Interviewer: The target is a response regulator receiver protein from Calditrichota, possibly a single domain of it: MASILFVDDDTQTLILAKLFMEKEGFIVHGCGDTQKARKVLEKNKIDLIITDVGLPGENGLQFYDWLQTQEAYKNIPVLFVSAHAVGFDEHLTKHRDRFIAKPLFFPDLISRLKKELNL

The starting binder is a nanobody, numbered sequentially along its chain: QVQLQESGGGLVQAGGSLRLSCAASGRTFSINIYGWFRKAPGKEREFVAAIFPDDGDIYYADSVKGRFAFSRDNAKNTVYLQMNSLKPEDTAVYYCVAVEMVSGSRRGKKQYWYWGQGTQVTVSS

In silico complex, binder last:
């Protein structure tokens, strides 16, 4: 049973993510910001992180950079969700296949999660 | 297009019960989720309950689990929220929602959210 950390400041997105993913047997931790996400990481084993890029305060790309500095978390797969292209950011150039455009289509996202987790 | 009409709100004493109804009309066969959200003054709108109509799976917010029961009457295209053991904290405008996930061969994949106009529930202490 895989545990997903989903970071997005849009409550409707978090509710849909929880509903669709729990229906598929995932454990879902939804957070509105990266501070809450860090607390979830401290208390739970997380198998995959989905983060919105456009978070208020620390954005999803900055959160990813922080995760890479942490031995405990740097190997957790990360998928990025973005409402629009983030320009010529180093993350987009390097990790293009890990960016998913909004609006989300949860049946496709579920298929992608299963692929990332070899399920 | 889906239209949602709520009813059943009102004033009730703490410990009492109410049943909310939401009648759906229009293109209802493609709805993936029916749900209830609520909005209290000074608070953000919050999730209450949802049902997947295809298999009848039901999900509740922790704050209402065990007290509220969601159900659906397929013949009437109506969903219900039975609210028992009501508390003053349950006071809010309750909104029925429907969510449709549309898929196509092109970039036509979309989420549509349909909202009712809301029904007031007031729980007095």

Where do they meet?

Designer: Mainly on the target's helical stretch from Q12 to K23, with hydrophobic I15, L16, L19 and F20, and on a neighbouring patch around F105. All structures and outcomes here are computed, not measured.

Interviewer: Binder I33, in CDR1, rests against target L19 and F20. What does I33→A do?

Designer: It scores far below the start, and the binder cannot be placed reliably. Alanine is probably too short to cover that hydrophobic pair.

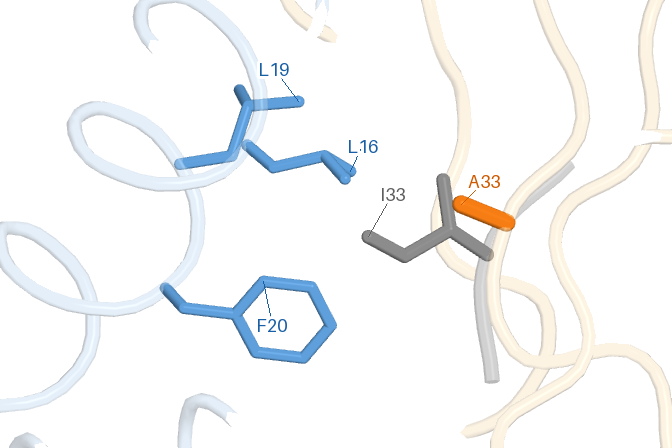
I33→A near target L16, L19 and F20, with the old side chain gray, the new one orange and target residues blue. Only one of the repeated predictions is pictured each time, with dashes for its possible hydrogen bonds; the description keeps to bonds found in a majority of the models.

Interviewer: And Y59→F in CDR2, where tyrosine touches target L19?

Designer: It outperforms the start in silico and becomes the running best. F59 keeps L19 and adds target E22 and K23. Losing the hydroxyl may let the ring settle against their side-chain carbons.

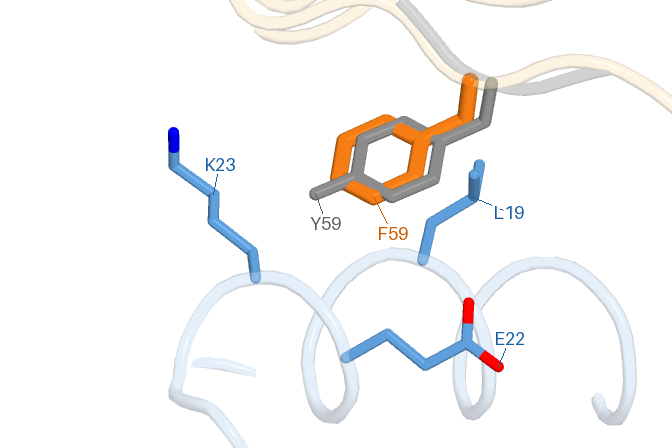
Y59→F beside target L19, E22 and K23.

Interviewer: What about F59→R/V99→N/S103→Y? That replaces the new ring, plus CDR3 residues touching target L16 and F105.

Designer: The combination is predicted to be harmful. R59 retains only target K23, N99 leaves L16, and Y103 stays on F105. Lost hydrophobic contact is a plausible cause, though no mutation is isolated.

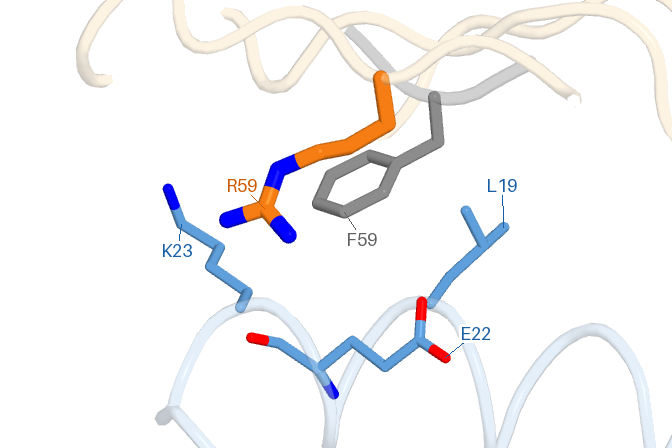
F59→R beside target L19, E22 and K23.

Interviewer: Suppose only the serine on target F105 changes, with S103→H?

Designer: The design scores about level with the running best, so serine stays. Histidine meets the same residue, apparently gaining nothing from its ring.

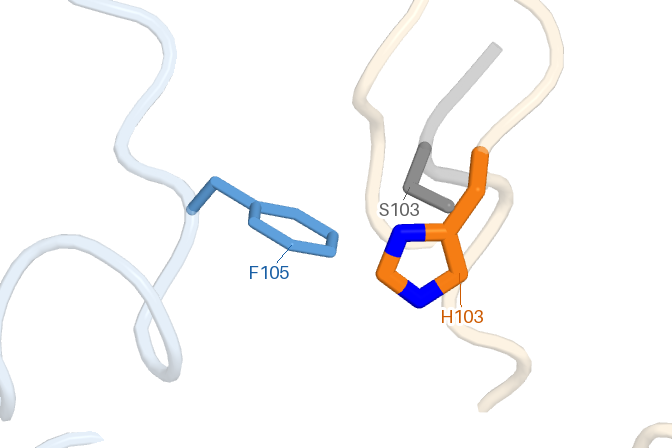
S103→H beside target F105.

Interviewer: Binder F52 touches target L19, F20 and K23, D55 forms a salt bridge with K23, and S103 meets F105. How does F52→Y/D55→Y/S103→W fare?

Designer: It underperforms badly in silico, with no dependable binding geometry. A buried hydroxyl, a lost charge or extra bulk could each contribute.

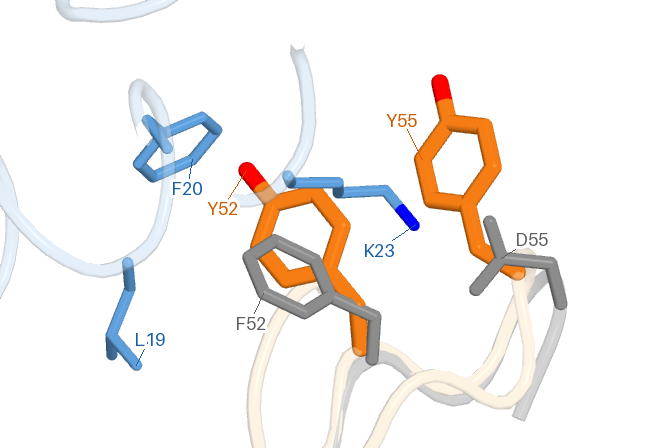
F52→Y/D55→Y laid onto the earlier design's pose, near target L19, F20 and K23.

Interviewer: And P53→A/D57→W? The proline has no lasting contact, while the aspartate pairs with target K23.

Designer: This is expected to be a stronger binder, and both mutations carry forward. W57 lies against target E22 and K23, binder D54 gains a salt bridge to K23, and F59 trades K23 for target K18. The indole may add buried surface while D54 takes over the charge pairing, but alanine could also help by relaxing the loop.

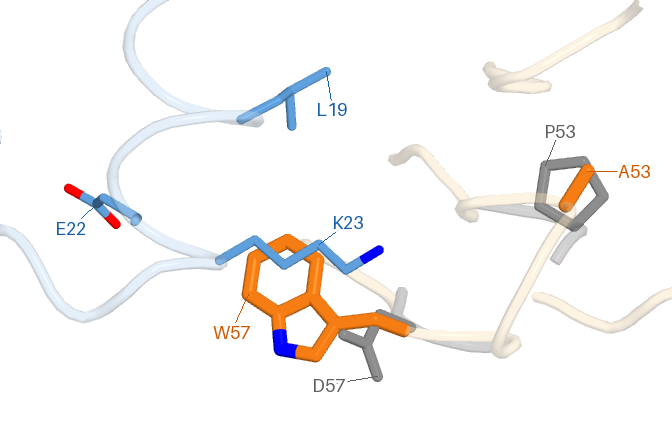
P53→A/D57→W with target L19, E22 and K23.

Interviewer: What of I33→E/K110→I, where isoleucine covers target L19 and F20 and lysine touches target P103?

Designer: It is far inferior by the score, and its placement is uncertain. A charge against hydrophobic side chains is the likely problem, though K110→I may contribute.

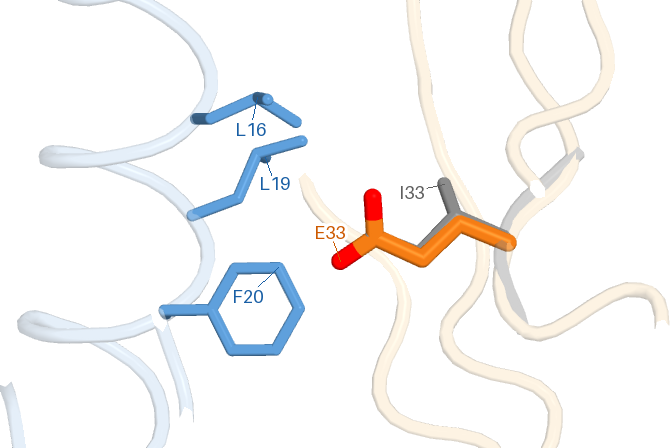
I33→E laid onto the earlier design's pose, near target L16, L19 and F20.

Interviewer: Take I33→V/W113→I, changing that same isoleucine and the tryptophan on target Q12 and L16.

Designer: It scores far below the running best. I113 keeps both partners, but V33 reaches only target F20. Binder A50 and F52 also lose target L19, and F47 loses I15. The smaller side chains may let the whole binder shift.

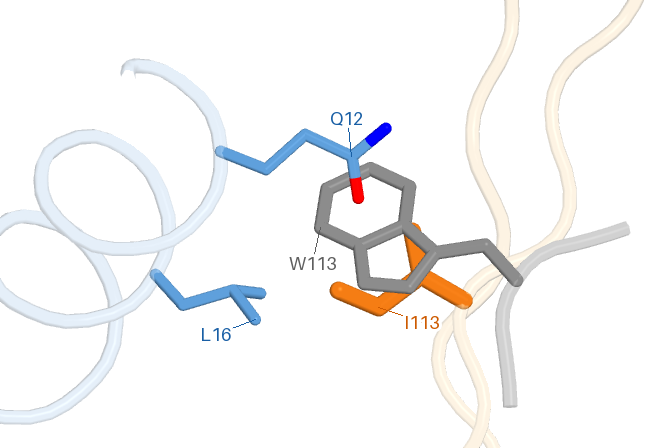
W113→I beside target Q12 and L16.

Interviewer: What does S103→A do at the contact with target F105?

Designer: It is predicted to be harmless, without a gain, and is not kept. Alanine still touches F105, suggesting the hydroxyl is dispensable.

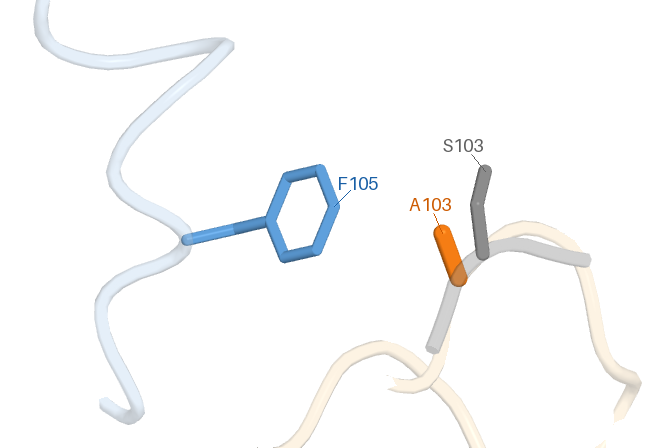
S103→A beside target F105.

Interviewer: Binder M101 contacts target F20 and F105. How about M101→Y?

Designer: That underperforms the running best in silico. Tyrosine touches the same pair, so the contacts don't explain it. A rigid ring with a polar tip may fit less comfortably.

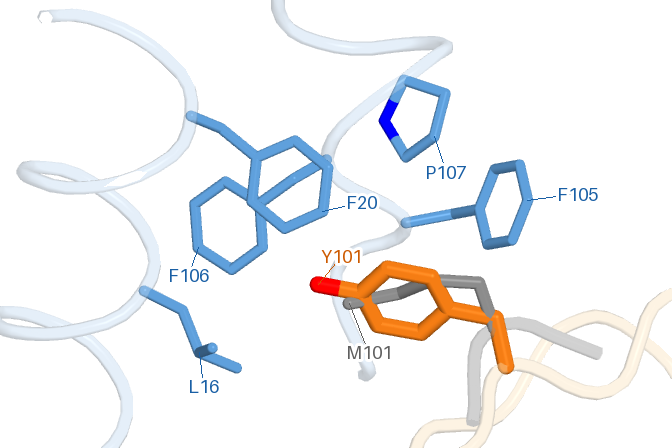
M101→Y among target L16, F20, F105, F106 and P107.

Interviewer: And G108→D, at a CDR3 glycine without a consistent target partner?

Designer: The score is essentially unchanged, and glycine stays. Aspartate finds no stable partner either, perhaps because it faces solvent.

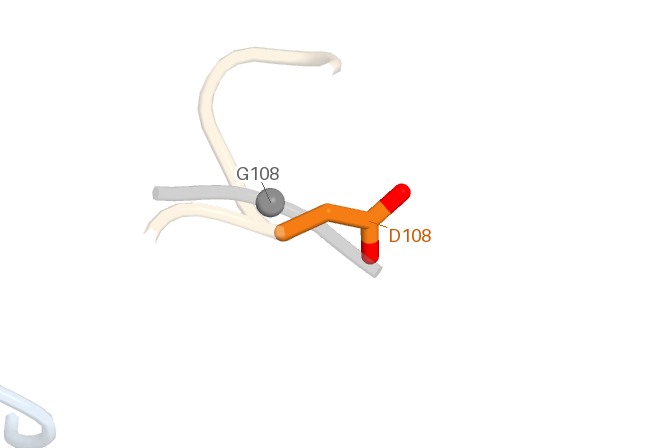
G108→D, with no target residue close enough to draw.

Interviewer: Binder F52 spans target L19, F20 and K23. What happens with F52→L?

Designer: A much weaker binder is expected. Leucine holds only K23, so hydrophobicity alone seems insufficient without the ring's reach and shape.

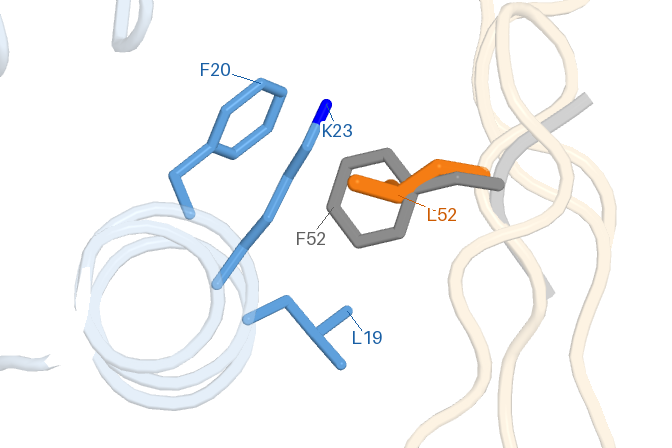
F52→L beside target L19, F20 and K23.

Interviewer: And F52→G, at those same contacts?

Designer: It scores far below the running best, and no convincing complex emerges. Removing the side chain probably leaves a gap over the target helix and loosens the loop.

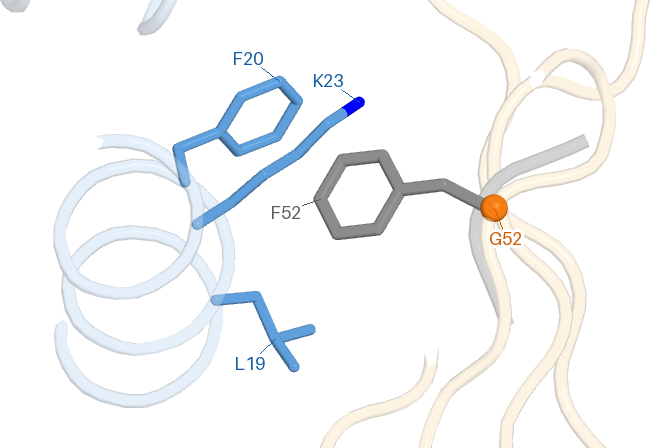
F52→G beside target L19, F20 and K23.

Interviewer: Consider I58→T/M101→L/S103→A. The isoleucine has no persistent contact, the methionine meets target F20 and F105, and the serine meets F105.

Designer: This design is superior by the score and becomes the running best. L101 keeps both partners and adds target F106, A103 stays on F105, and T58 remains unengaged. Binder K109 exchanges its salt bridge with target D108 for hydrogen bonds to the backbone of target A101 and P103. Leucine may suit the aromatic cluster, but its share is unresolved. Only S103→A has appeared alone, and it is neutral there.

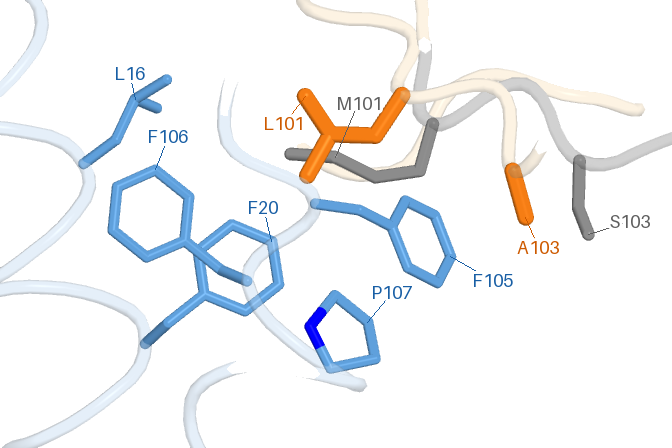
M101→L/S103→A among target L16, F20, F105, F106 and P107.

Interviewer: What about F52→Y/K109→D, changing the ring on target L19, F20 and K23 along with that backbone-bonded lysine?

Designer: The pair is predicted to be very harmful, leaving the binding mode unresolved. Aspartate cannot donate lysine's hydrogen bonds, and tyrosine may bury its hydroxyl. Both designs containing Y52 score poorly, but neither isolates it.

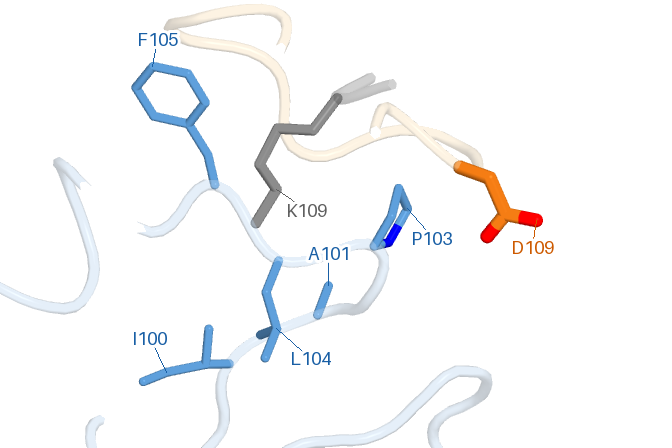
K109→D laid onto the earlier design's pose, near target I100, A101, P103, L104 and F105.

Interviewer: Binder L101 touches target F20, F105 and F106, and W113 touches Q12 and L16. How does L101→I/W113→L compare?

Designer: It underperforms by a wide margin in silico. I101 loses target F106, while L113 keeps its partners and adds I15. Binder A50 and F52 again lose target L19, and F47 loses I15. That pattern accompanies both W113 replacements, suggesting its bulk positions the binder, though each comes with another mutation.

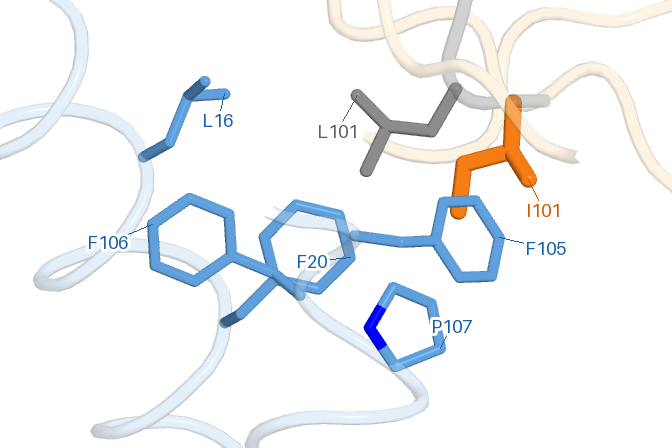
L101→I among target L16, F20, F105, F106 and P107.

Interviewer: And N32→F/D55→S? The asparagine grazes target F20, and the aspartate pairs with target K23.

Designer: It is expected to be a weaker binder. F32 makes fuller contact with F20, but binder positions 54 and 55 both lose their salt bridges to K23. Those losses may outweigh the added ring.

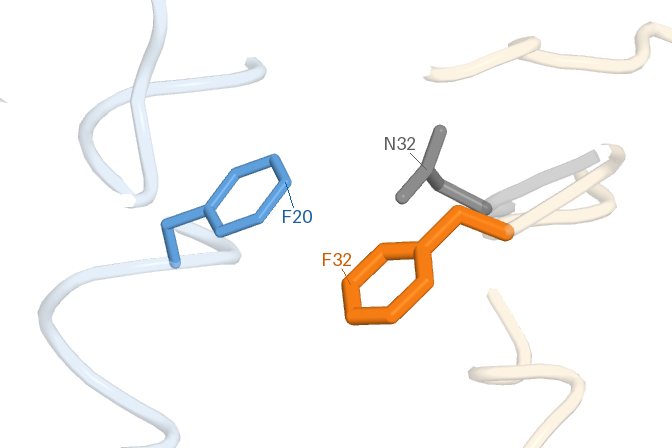
N32→F beside target F20.

Interviewer: What about W57→D/Q111→V, where tryptophan lies along target E22 and K23 and glutamine touches target L16?

Designer: It scores below the running best. D57 regains its salt bridge to K23 as binder D54 loses its own, and V111 only brushes target L16 and L104. The design seems to give up buried surface with no net gain in charge pairing.

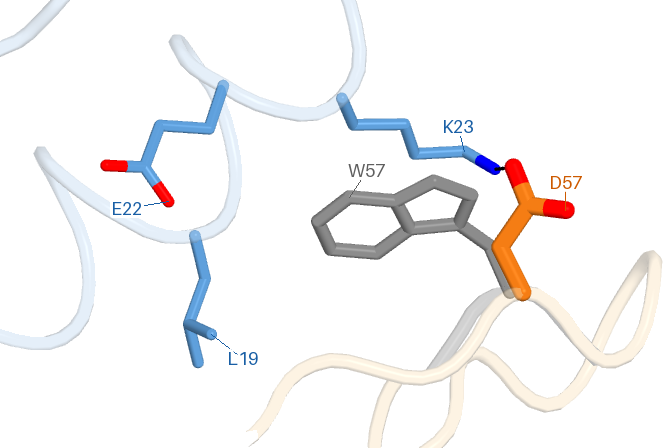
W57→D beside target L19, E22 and K23.

Interviewer: Which design is best overall?

Designer: The one carrying P53→A/D57→W/I58→T/Y59→F/M101→L/S103→A. It scores far above the start, with a confidently predicted interface: QVQLQESGGGLVQAGGSLRLSCAASGRTFSINIYGWFRKAPGKEREFVAAIFADDGWTFYADSVKGRFAFSRDNAKNTVYLQMNSLKPEDTAVYYCVAVELVAGSRRGKKQYWYWGQGTQVTVSS

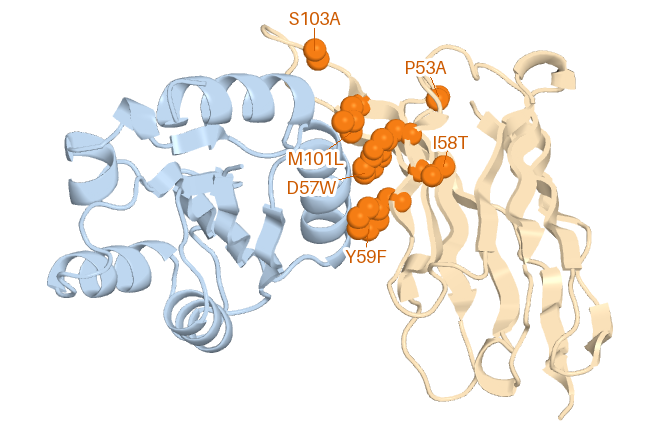
The final complex, with the target pale blue, the binder pale orange and side chains that differ from the start as orange spheres.

Interviewer: What does this target want from a binder?

Designer: The predictions favor close hydrophobic cover of target L19 and F20 by binder I33 and F52, with phenylalanine preferred over tyrosine at 59. Single mutations support those choices. Framework F37 and F47 cover target I15, though neither is varied.

Combined mutations suggest the rest: acidic D54 and D55 plus aromatic W57 around target K23, V99 and bulky W113 on target L16, leucine at 101 among the target's phenylalanines, and K109 donating hydrogen bonds to the target backbone. Binder position 103 tolerates alanine or histidine, and 108 tolerates aspartate.

The predictions disfavor shrinking binder I33 or F52 and placing tyrosine at 101. With less certainty, they also argue against shrinking W113, adding polarity at 33, 52 or 99, removing the charge of D55 and reversing that of K109.